# Nanobody mutations against a bacterial superfamily II DNA helicase

The target, a bacterial superfamily II DNA helicase: MSDGQVFVIDRVVTKPGSARRFVDSYLAEYAPGARERGMTLRDVLVSPPIWFDDEVNTITITWTLPSVQAWWEMTWQGRPDPGLGEWWSRISDLVVERSRSFAAAAHDVDDLCDV

The starting nanobody, numbered sequentially along its chain: QVQLVETGGGLVQPGGSLRLSCTASGFRVSLYPMNWVRQAPGKGLEWLSGISPFGNLPYYADSVKGRFTISRDNAKNTLYLQMNSLQPDDTAVYFCAKETYNSIFDYDFLEGGIWGQGTQVTVSS

Modelled complex:
């Protein structure tokens, strides 16, 4: 079992009717750079599992990285890239709210604090 | 109450060295990404260096790489910046900054961060 694996989780509430466009843009425009920065796409989940025309959806996207070091390096590669800020600003037209979390499996947490 | 207090600034001649300290209260510096930034007179904020949570993985801006060293002492809850080979262009107010894990962007950590009051560094003959 990989004791060092960590996760980046995007939670996005899309504006009514905007979920499919958000997911398409995220996968076509954001995800390639994210993979180059060392993240592996694990899941893209649509909640509820319906492309609503007139209601909001919640989109949950989970990425993995092999270590806290990989997460730190991914973060540093993104900071000088003005295109990331521009993309997040443009996509905000489709978004009610969003957050990003950094996580690990519960059983790994004690060991991460020691490294 | 989260607080960061920078000390160690002062007047130094070109080529000299200073060690800045940033003492934190209200949180543990080992658990968060921590950074040093500076602001020269009449200029914007310039990021200089950062150090990873949970470990000691440092990163440096090209302008200070090789001259500045970031470190922390978890027992004293203190972040350090060792500055060597200082030049007049290094004159600025230096701040330490705490990142949070609530940032939703992987491109600009400075927005919404928590900062100290800063310490003045002046490099002149």

All structures and binding outcomes described here were computed, not measured.

1. I51W+Y59E+I104R ranked worse than the starting nanobody, which remained the current lead. In CDR2, Y59 had rested against the target's W76, whereas glutamate only grazed target W72, as did either residue at position 51. In CDR3, position 104 exchanged packing against target R98 for a backbone hydrogen bond. Losing the aromatic contact with W76 may have hurt, but the mutations were not tested separately.

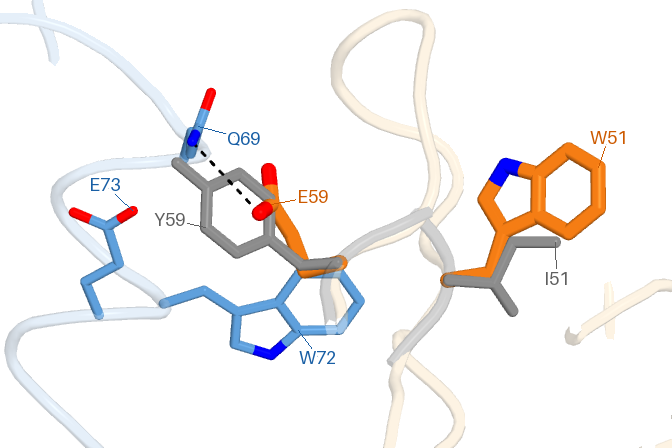
Y59E and I51W near target Q69, W72 and E73, with the old binder overlaid on the new pose, old side chains in gray, new ones in orange and target residues in blue. Throughout, dashed lines are the polar contacts of just the one model drawn; some don't hold up in repeat predictions, and the text doesn't count them.

2. E99W was a far poorer predicted binder than the current lead. E99, in CDR3, had formed a salt bridge with target R79, and the mutant could not be placed reliably on the target. Tryptophan removes the charge and adds bulk, either of which could account for the loss.

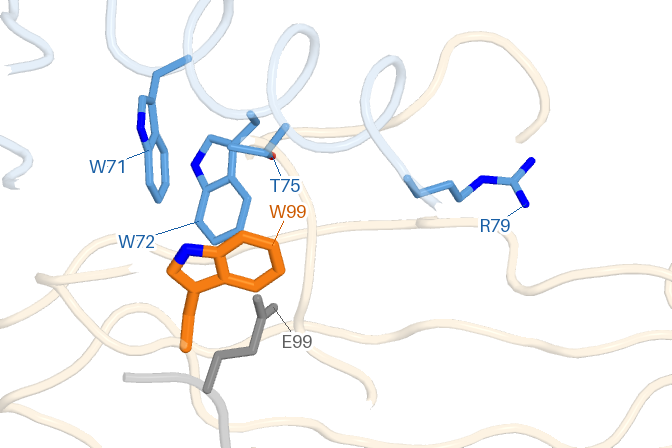
E99W beside target W71, W72, T75 and R79.

3. The calculation disfavored P33D. This CDR1 proline had lain against target W72. No dependable pose emerged for the mutant, but a carboxylate, which is costly to strip of water, is probably a poor neighbor for that indole ring.

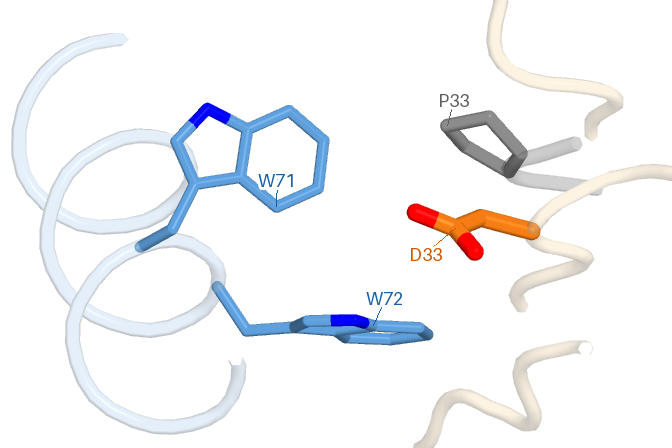
P33D next to target W71 and W72.

4. D106Q ranked worse. In CDR3, D106 had made salt bridges with target R37 and R100 and a hydrogen bond to target Y30. The mutant's binding mode was uncertain. Because glutamine can hydrogen-bond but is neutral, the result suggests that the negative charge mattered.

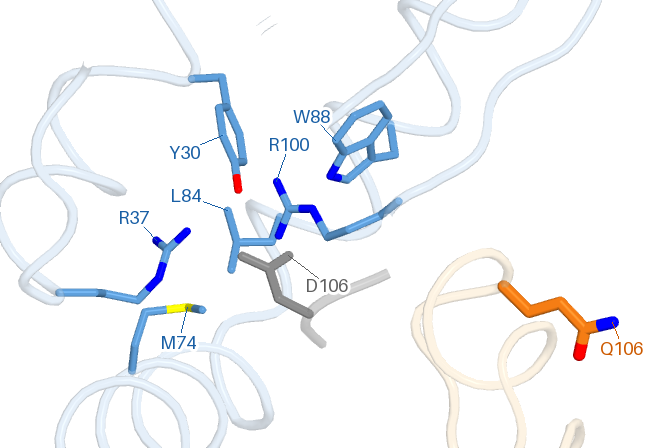
D106Q overlaid on the earlier pose, near target Y30, R37 and R100.

5. D106Y also gave a poorer predicted binder, with no well-defined complex. Tyrosine offers a hydroxyl and a large ring, but neither replaces an acid's charge pairing with target R37 and R100, which probably explains the result.

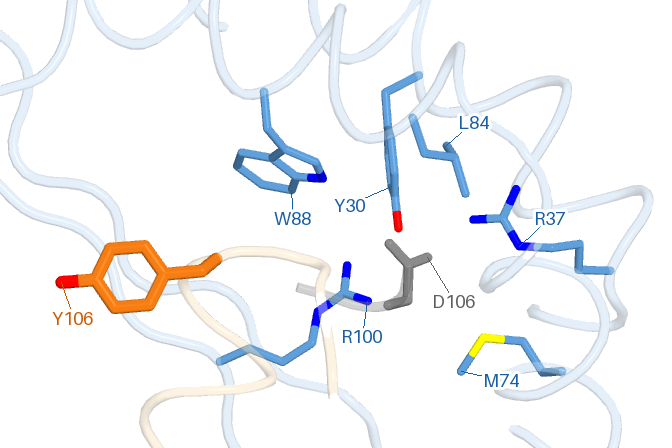
D106Y superimposed on the earlier pose, among target Y30, R37, W88 and R100.

6. Y101R was disfavored relative to the current lead. The CDR3 tyrosine had nestled against target W71 and F102. The arginine's contacts could not be established, but a flexible, charged side chain plausibly suits this aromatic patch less well than a ring.

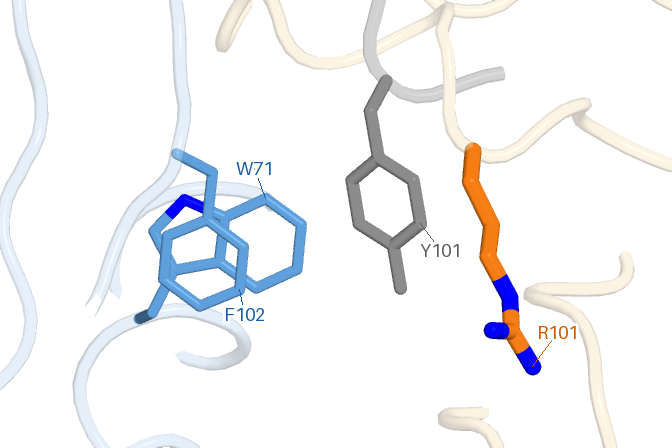
Y101R beside target W71 and F102.

7. F54L+Y101F+D106E ranked worse. In CDR2, F54 had packed against target V68 and C113, whereas leucine only brushed C113 and D114. F101 kept the tyrosine's partners and added target W72 and V115. E106 retained the links to target Y30, R37 and R100 and reached further residues, including L84 and the backbone of R79. These mostly richer contacts do not explain the drop, and no single mutation can be blamed.

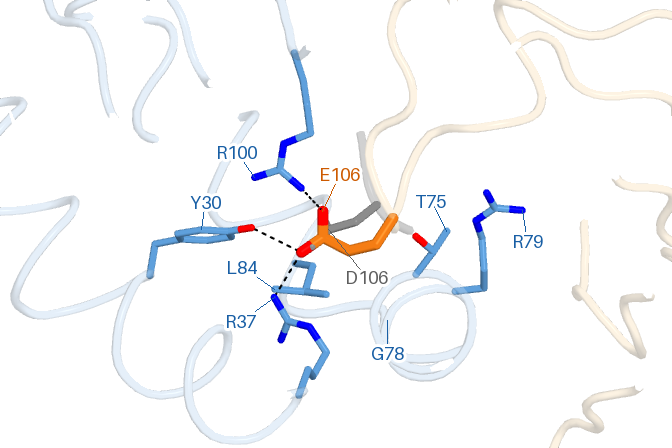
D106E among target Y30, R37, R79, L84 and R100.

8. I104R+D106T+F109Y produced a poorer predicted binder, whose placement was unreliable. In CDR3, I104 had leaned on target R98 and F109 on target R79. Removing the acid at 106 is a likely contributor, given trials 4 and 5, although the other mutations may have added to the loss.

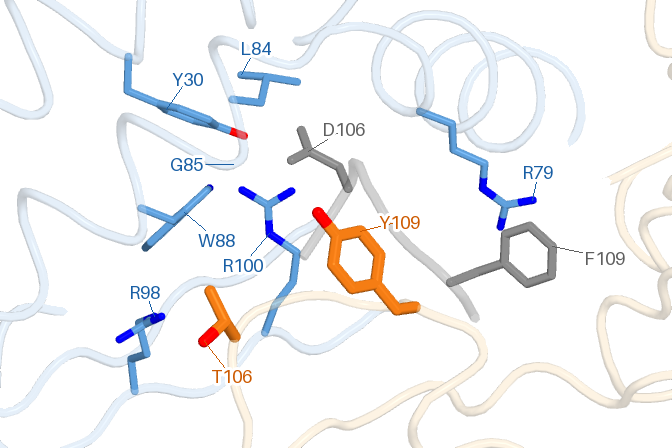
D106T and F109Y laid onto the earlier pose, near target Y30, R79 and R100.

9. S52P+F54L+Y107G was disfavored by the calculation. In CDR2, position 52 stayed against target W72, while position 54 kept target C113 but lost V68. In CDR3, Y107 had covered the helical target residues L84, G85 and W88, and glycine left that surface almost untouched. The lost packing, and perhaps a looser loop, could be responsible.

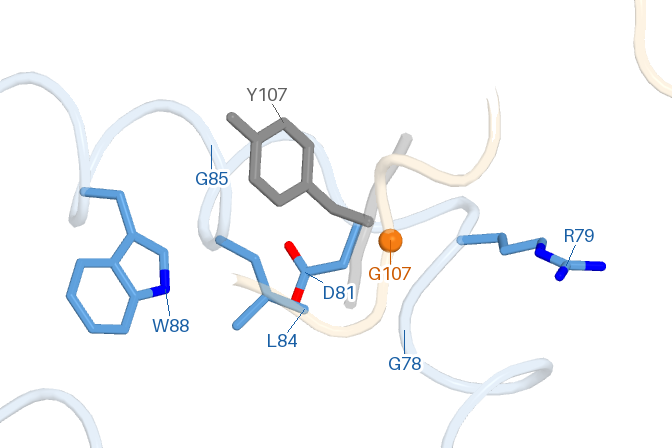
Y107G facing target L84, G85 and W88.

10. F54N+S103P+D106A ranked worse and yielded no trustworthy pose. It removed both the ring that had met target V68 and C113 and the acid that had paired with target R37 and R100. It also put a proline into CDR3 where serine had skimmed R100. Any of these could have hurt, though the missing acid fits the earlier pattern.

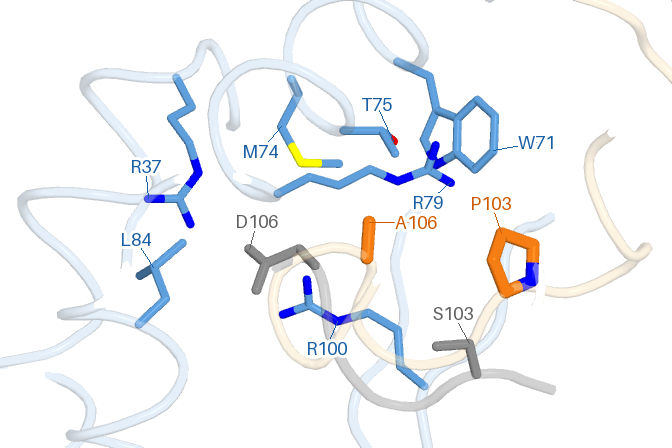
D106A and S103P near target R37, W71 and R100.

11. Y107L was a poorer predicted binder, so the starting nanobody was still the current lead. The tyrosine had lain across target L84, G85 and W88, and the mutant's pose was uncertain. Hydrophobic character alone seems insufficient at this position.

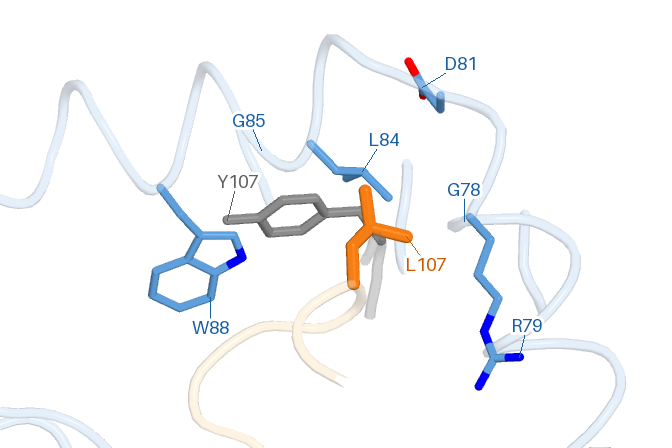
Y107L alongside target L84, G85 and W88.

12. I104L+Y107D+F109W ranked better and became the current lead. Within CDR3, position 104 moved from target R98 to the aromatic W72 and F102. D107 gave up target L84, kept G85 and W88, and formed a salt bridge with R98, which neither glycine nor leucine could have supplied. W109 lay against target R79, as phenylalanine had, and the nanobody's framework residue W47 joined it there. The new charge pair is a plausible reason for the gain, but the credit belongs to the combination.

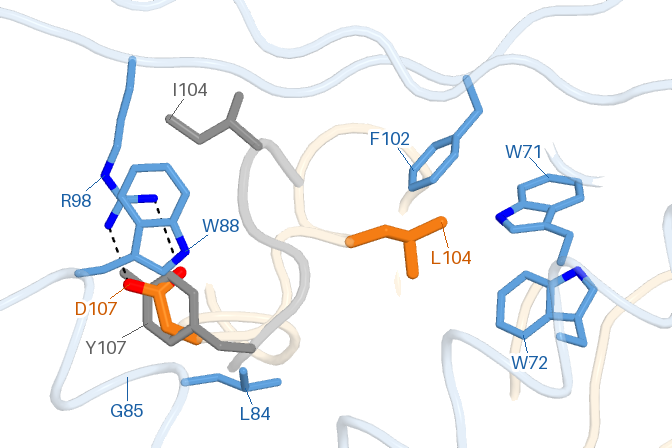
Y107D and I104L near target W72, W88, R98 and F102, with the old binder overlaid on the new pose.

13. The calculation disfavored L57N+F105E+D106M against the current lead, and the nanobody adopted a different pose. In CDR2, position 57 lost its contacts with target W72, E73 and W76. F105 had spanned target W88 and the strand from R98 to R100; glutamate hydrogen-bonded to W88 and made a salt bridge with R98, but left S99 and R100. M106 lost the salt bridges to target R37 and R100. The new polar contacts apparently did not compensate.

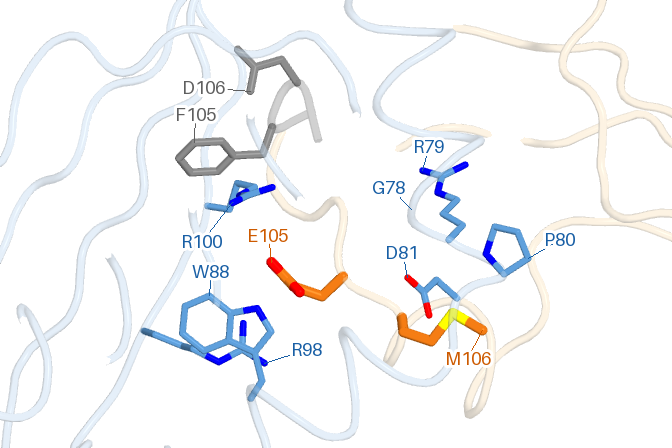
D106M and F105E near target R79, W88, R98 and R100, with the old binder laid onto the new pose.

14. G50E+E99M+F105L ranked far worse, and no reliable complex was obtained. It placed an acid in CDR2 where glycine had just reached target W76, removed the salt bridge to target R79, and replaced the ring lying on target W88 and R98 to R100. As in trial 2, a large drop accompanied the loss of E99, though here its share could not be separated.

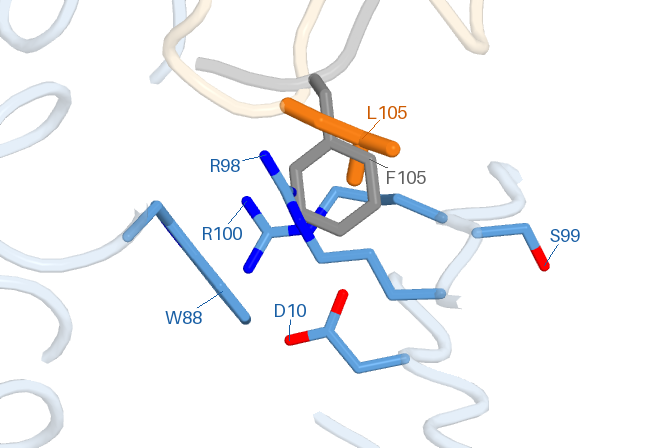
F105L among target D10, W88, R98, S99 and R100.

15. R28T+F54L+D106E was favored by the calculation and was carried forward as the current lead. Position 28, in CDR1, made no lasting target contact before or after. Position 54 shifted from target C113 to D114 and V115, and both L54 and the nanobody's S52 hydrogen-bonded to the V115 backbone. E106 preserved the aspartate's salt bridges and hydrogen bonds and also reached target G78. F54L and D106E had both appeared in the disfavored trial 7, so the accompanying mutation or the remodelled CDR3 presumably made the difference.

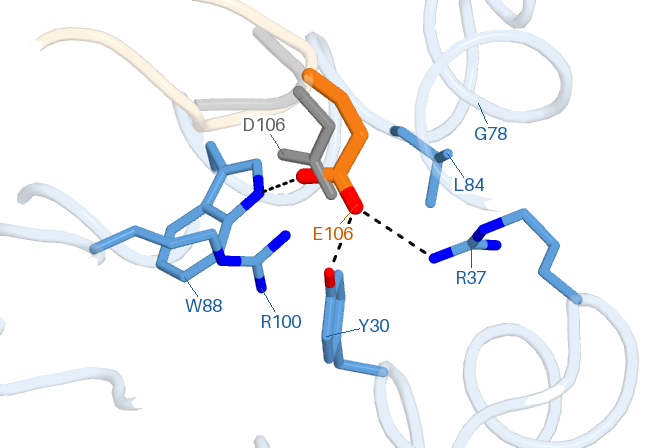
D106E surrounded by target Y30, R37, G78, L84, W88 and R100.

16. T100S+Y101F+L104Q gave a poorer predicted binder than the current lead. In CDR3, position 100 had no stable target partner either way, while F101 kept target W72 but lost F102. L104 had fitted against target W71, R100, S101 and F102, and glutamine retained only R100. A polar amide probably suits this largely aromatic site less well, although Y101F may also have contributed.

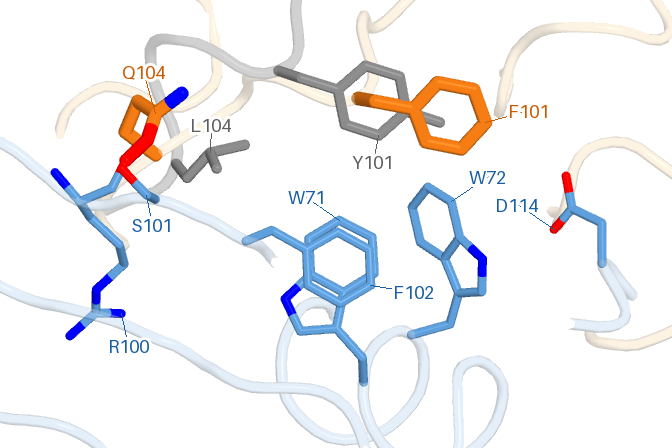
L104Q and Y101F near target W71, W72, R100 and F102.

17. L54F+G55I+L104F ranked worse. F104 touched the same target residues as leucine, and I55 in CDR2 gained packing against target V68 and Q69. However, position 54 lost target D114, and the hydrogen bonds from nanobody positions 52 and 54 to the target's V115 backbone disappeared. Added bulk in CDR2 may have disturbed its hold on the end of the target chain.

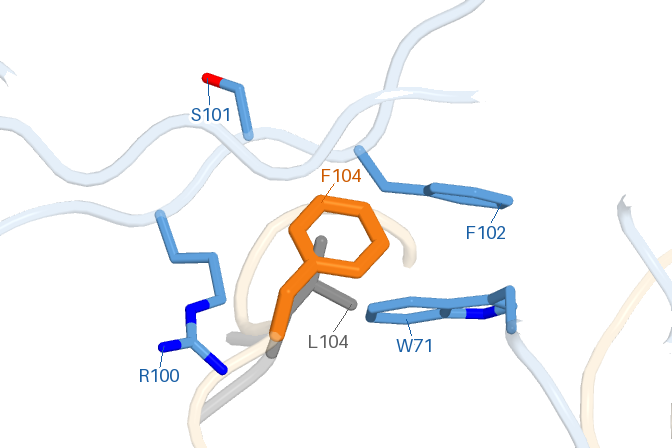
L104F against target W71, R100, S101 and F102.

18. P33A was a better predicted binder and became the current lead. Alanine touched target W72 and W76, just as proline had, so the contacts do not explain the gain. It may ease the CDR1 backbone while remaining small and nonpolar, unlike the aspartate of trial 3.

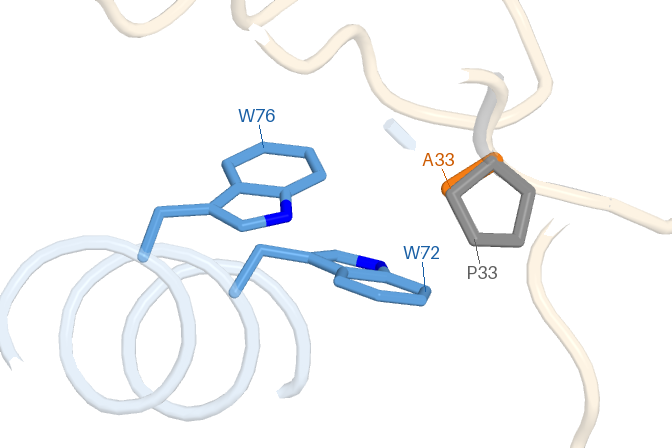
P33A beside target W72 and W76.

19. E106D was disfavored, and the current lead kept its glutamate. Aspartate maintained the hydrogen bonds to target Y30 and W88 and the salt bridge to R37, but lost the salt bridge to R100 and the contact with G78. The nanobody's Y101 also parted from target F102. This single reversal suggests that glutamate's extra reach helped in this background, even though aspartate had reached R100 in earlier designs.

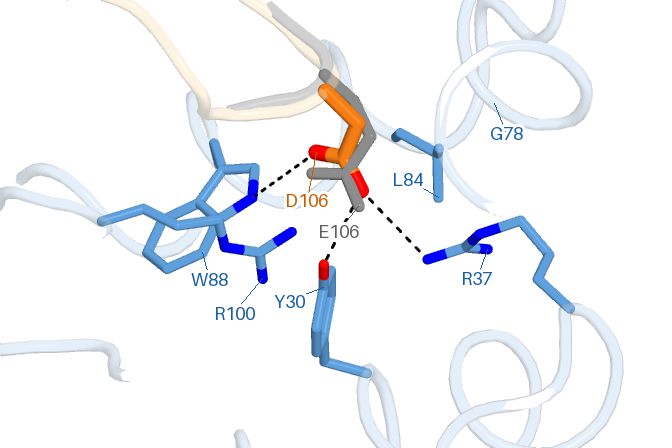
E106D among target Y30, R37, G78, W88 and R100.

The best design came from trial 18. It carried R28T+P33A+F54L+I104L+D106E+Y107D+F109W, ranked far better than the starting nanobody and had a confidently predicted interface.

Its sequence: QVQLVETGGGLVQPGGSLRLSCTASGFTVSLYAMNWVRQAPGKGLEWLSGISPLGNLPYYADSVKGRFTISRDNAKNTLYLQMNSLQPDDTAVYFCAKETYNSLFEDDWLEGGIWGQGTQVTVSS

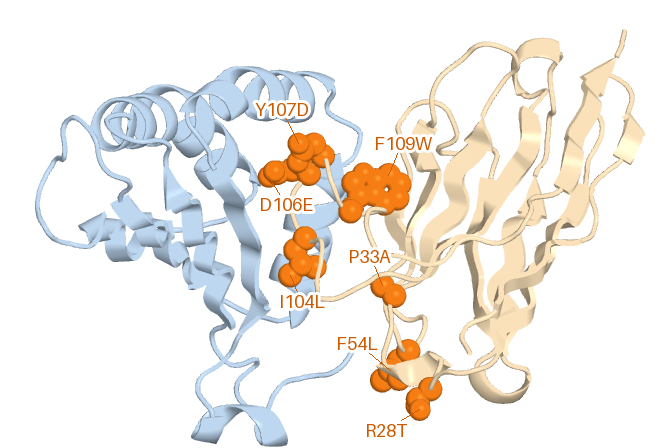
The whole final complex, with the target in pale blue, the nanobody in pale orange and the side chains that differ from the start as orange spheres.

Against this target, the predictions favor a CDR3 that meets arginines with acids: E99 for target R79, E106 for target R37 and R100, and D107 for target R98. Single mutations support E99 and E106, whereas D107 arrived only in a combination. At 106, which also hydrogen-bonds to target Y30 and W88, glutamate was preferred to aspartate in the final background.

Around those charges, the predictions favor nonpolar and aromatic side chains. The nanobody's Y101 and L104 cover target W71, W72 and F102, its F105 lies across target W88 and the R98 to R100 strand, and its W47 and W109 pack against target R79. A small alanine at 33 suits target W72 and W76, with Y59 of the nanobody also resting on W76. In CDR2, S52 and L54 hold the backbone of target V115.

The predictions argue against removing the acid at 99 or 106, placing aspartate at 33 or arginine at 101, and using leucine at 107. With less certainty, because these came in combinations, they also disfavor polar residues at 104, loss of the ring at 59 or 105, glycine at 107 and extra bulk at 54 and 55.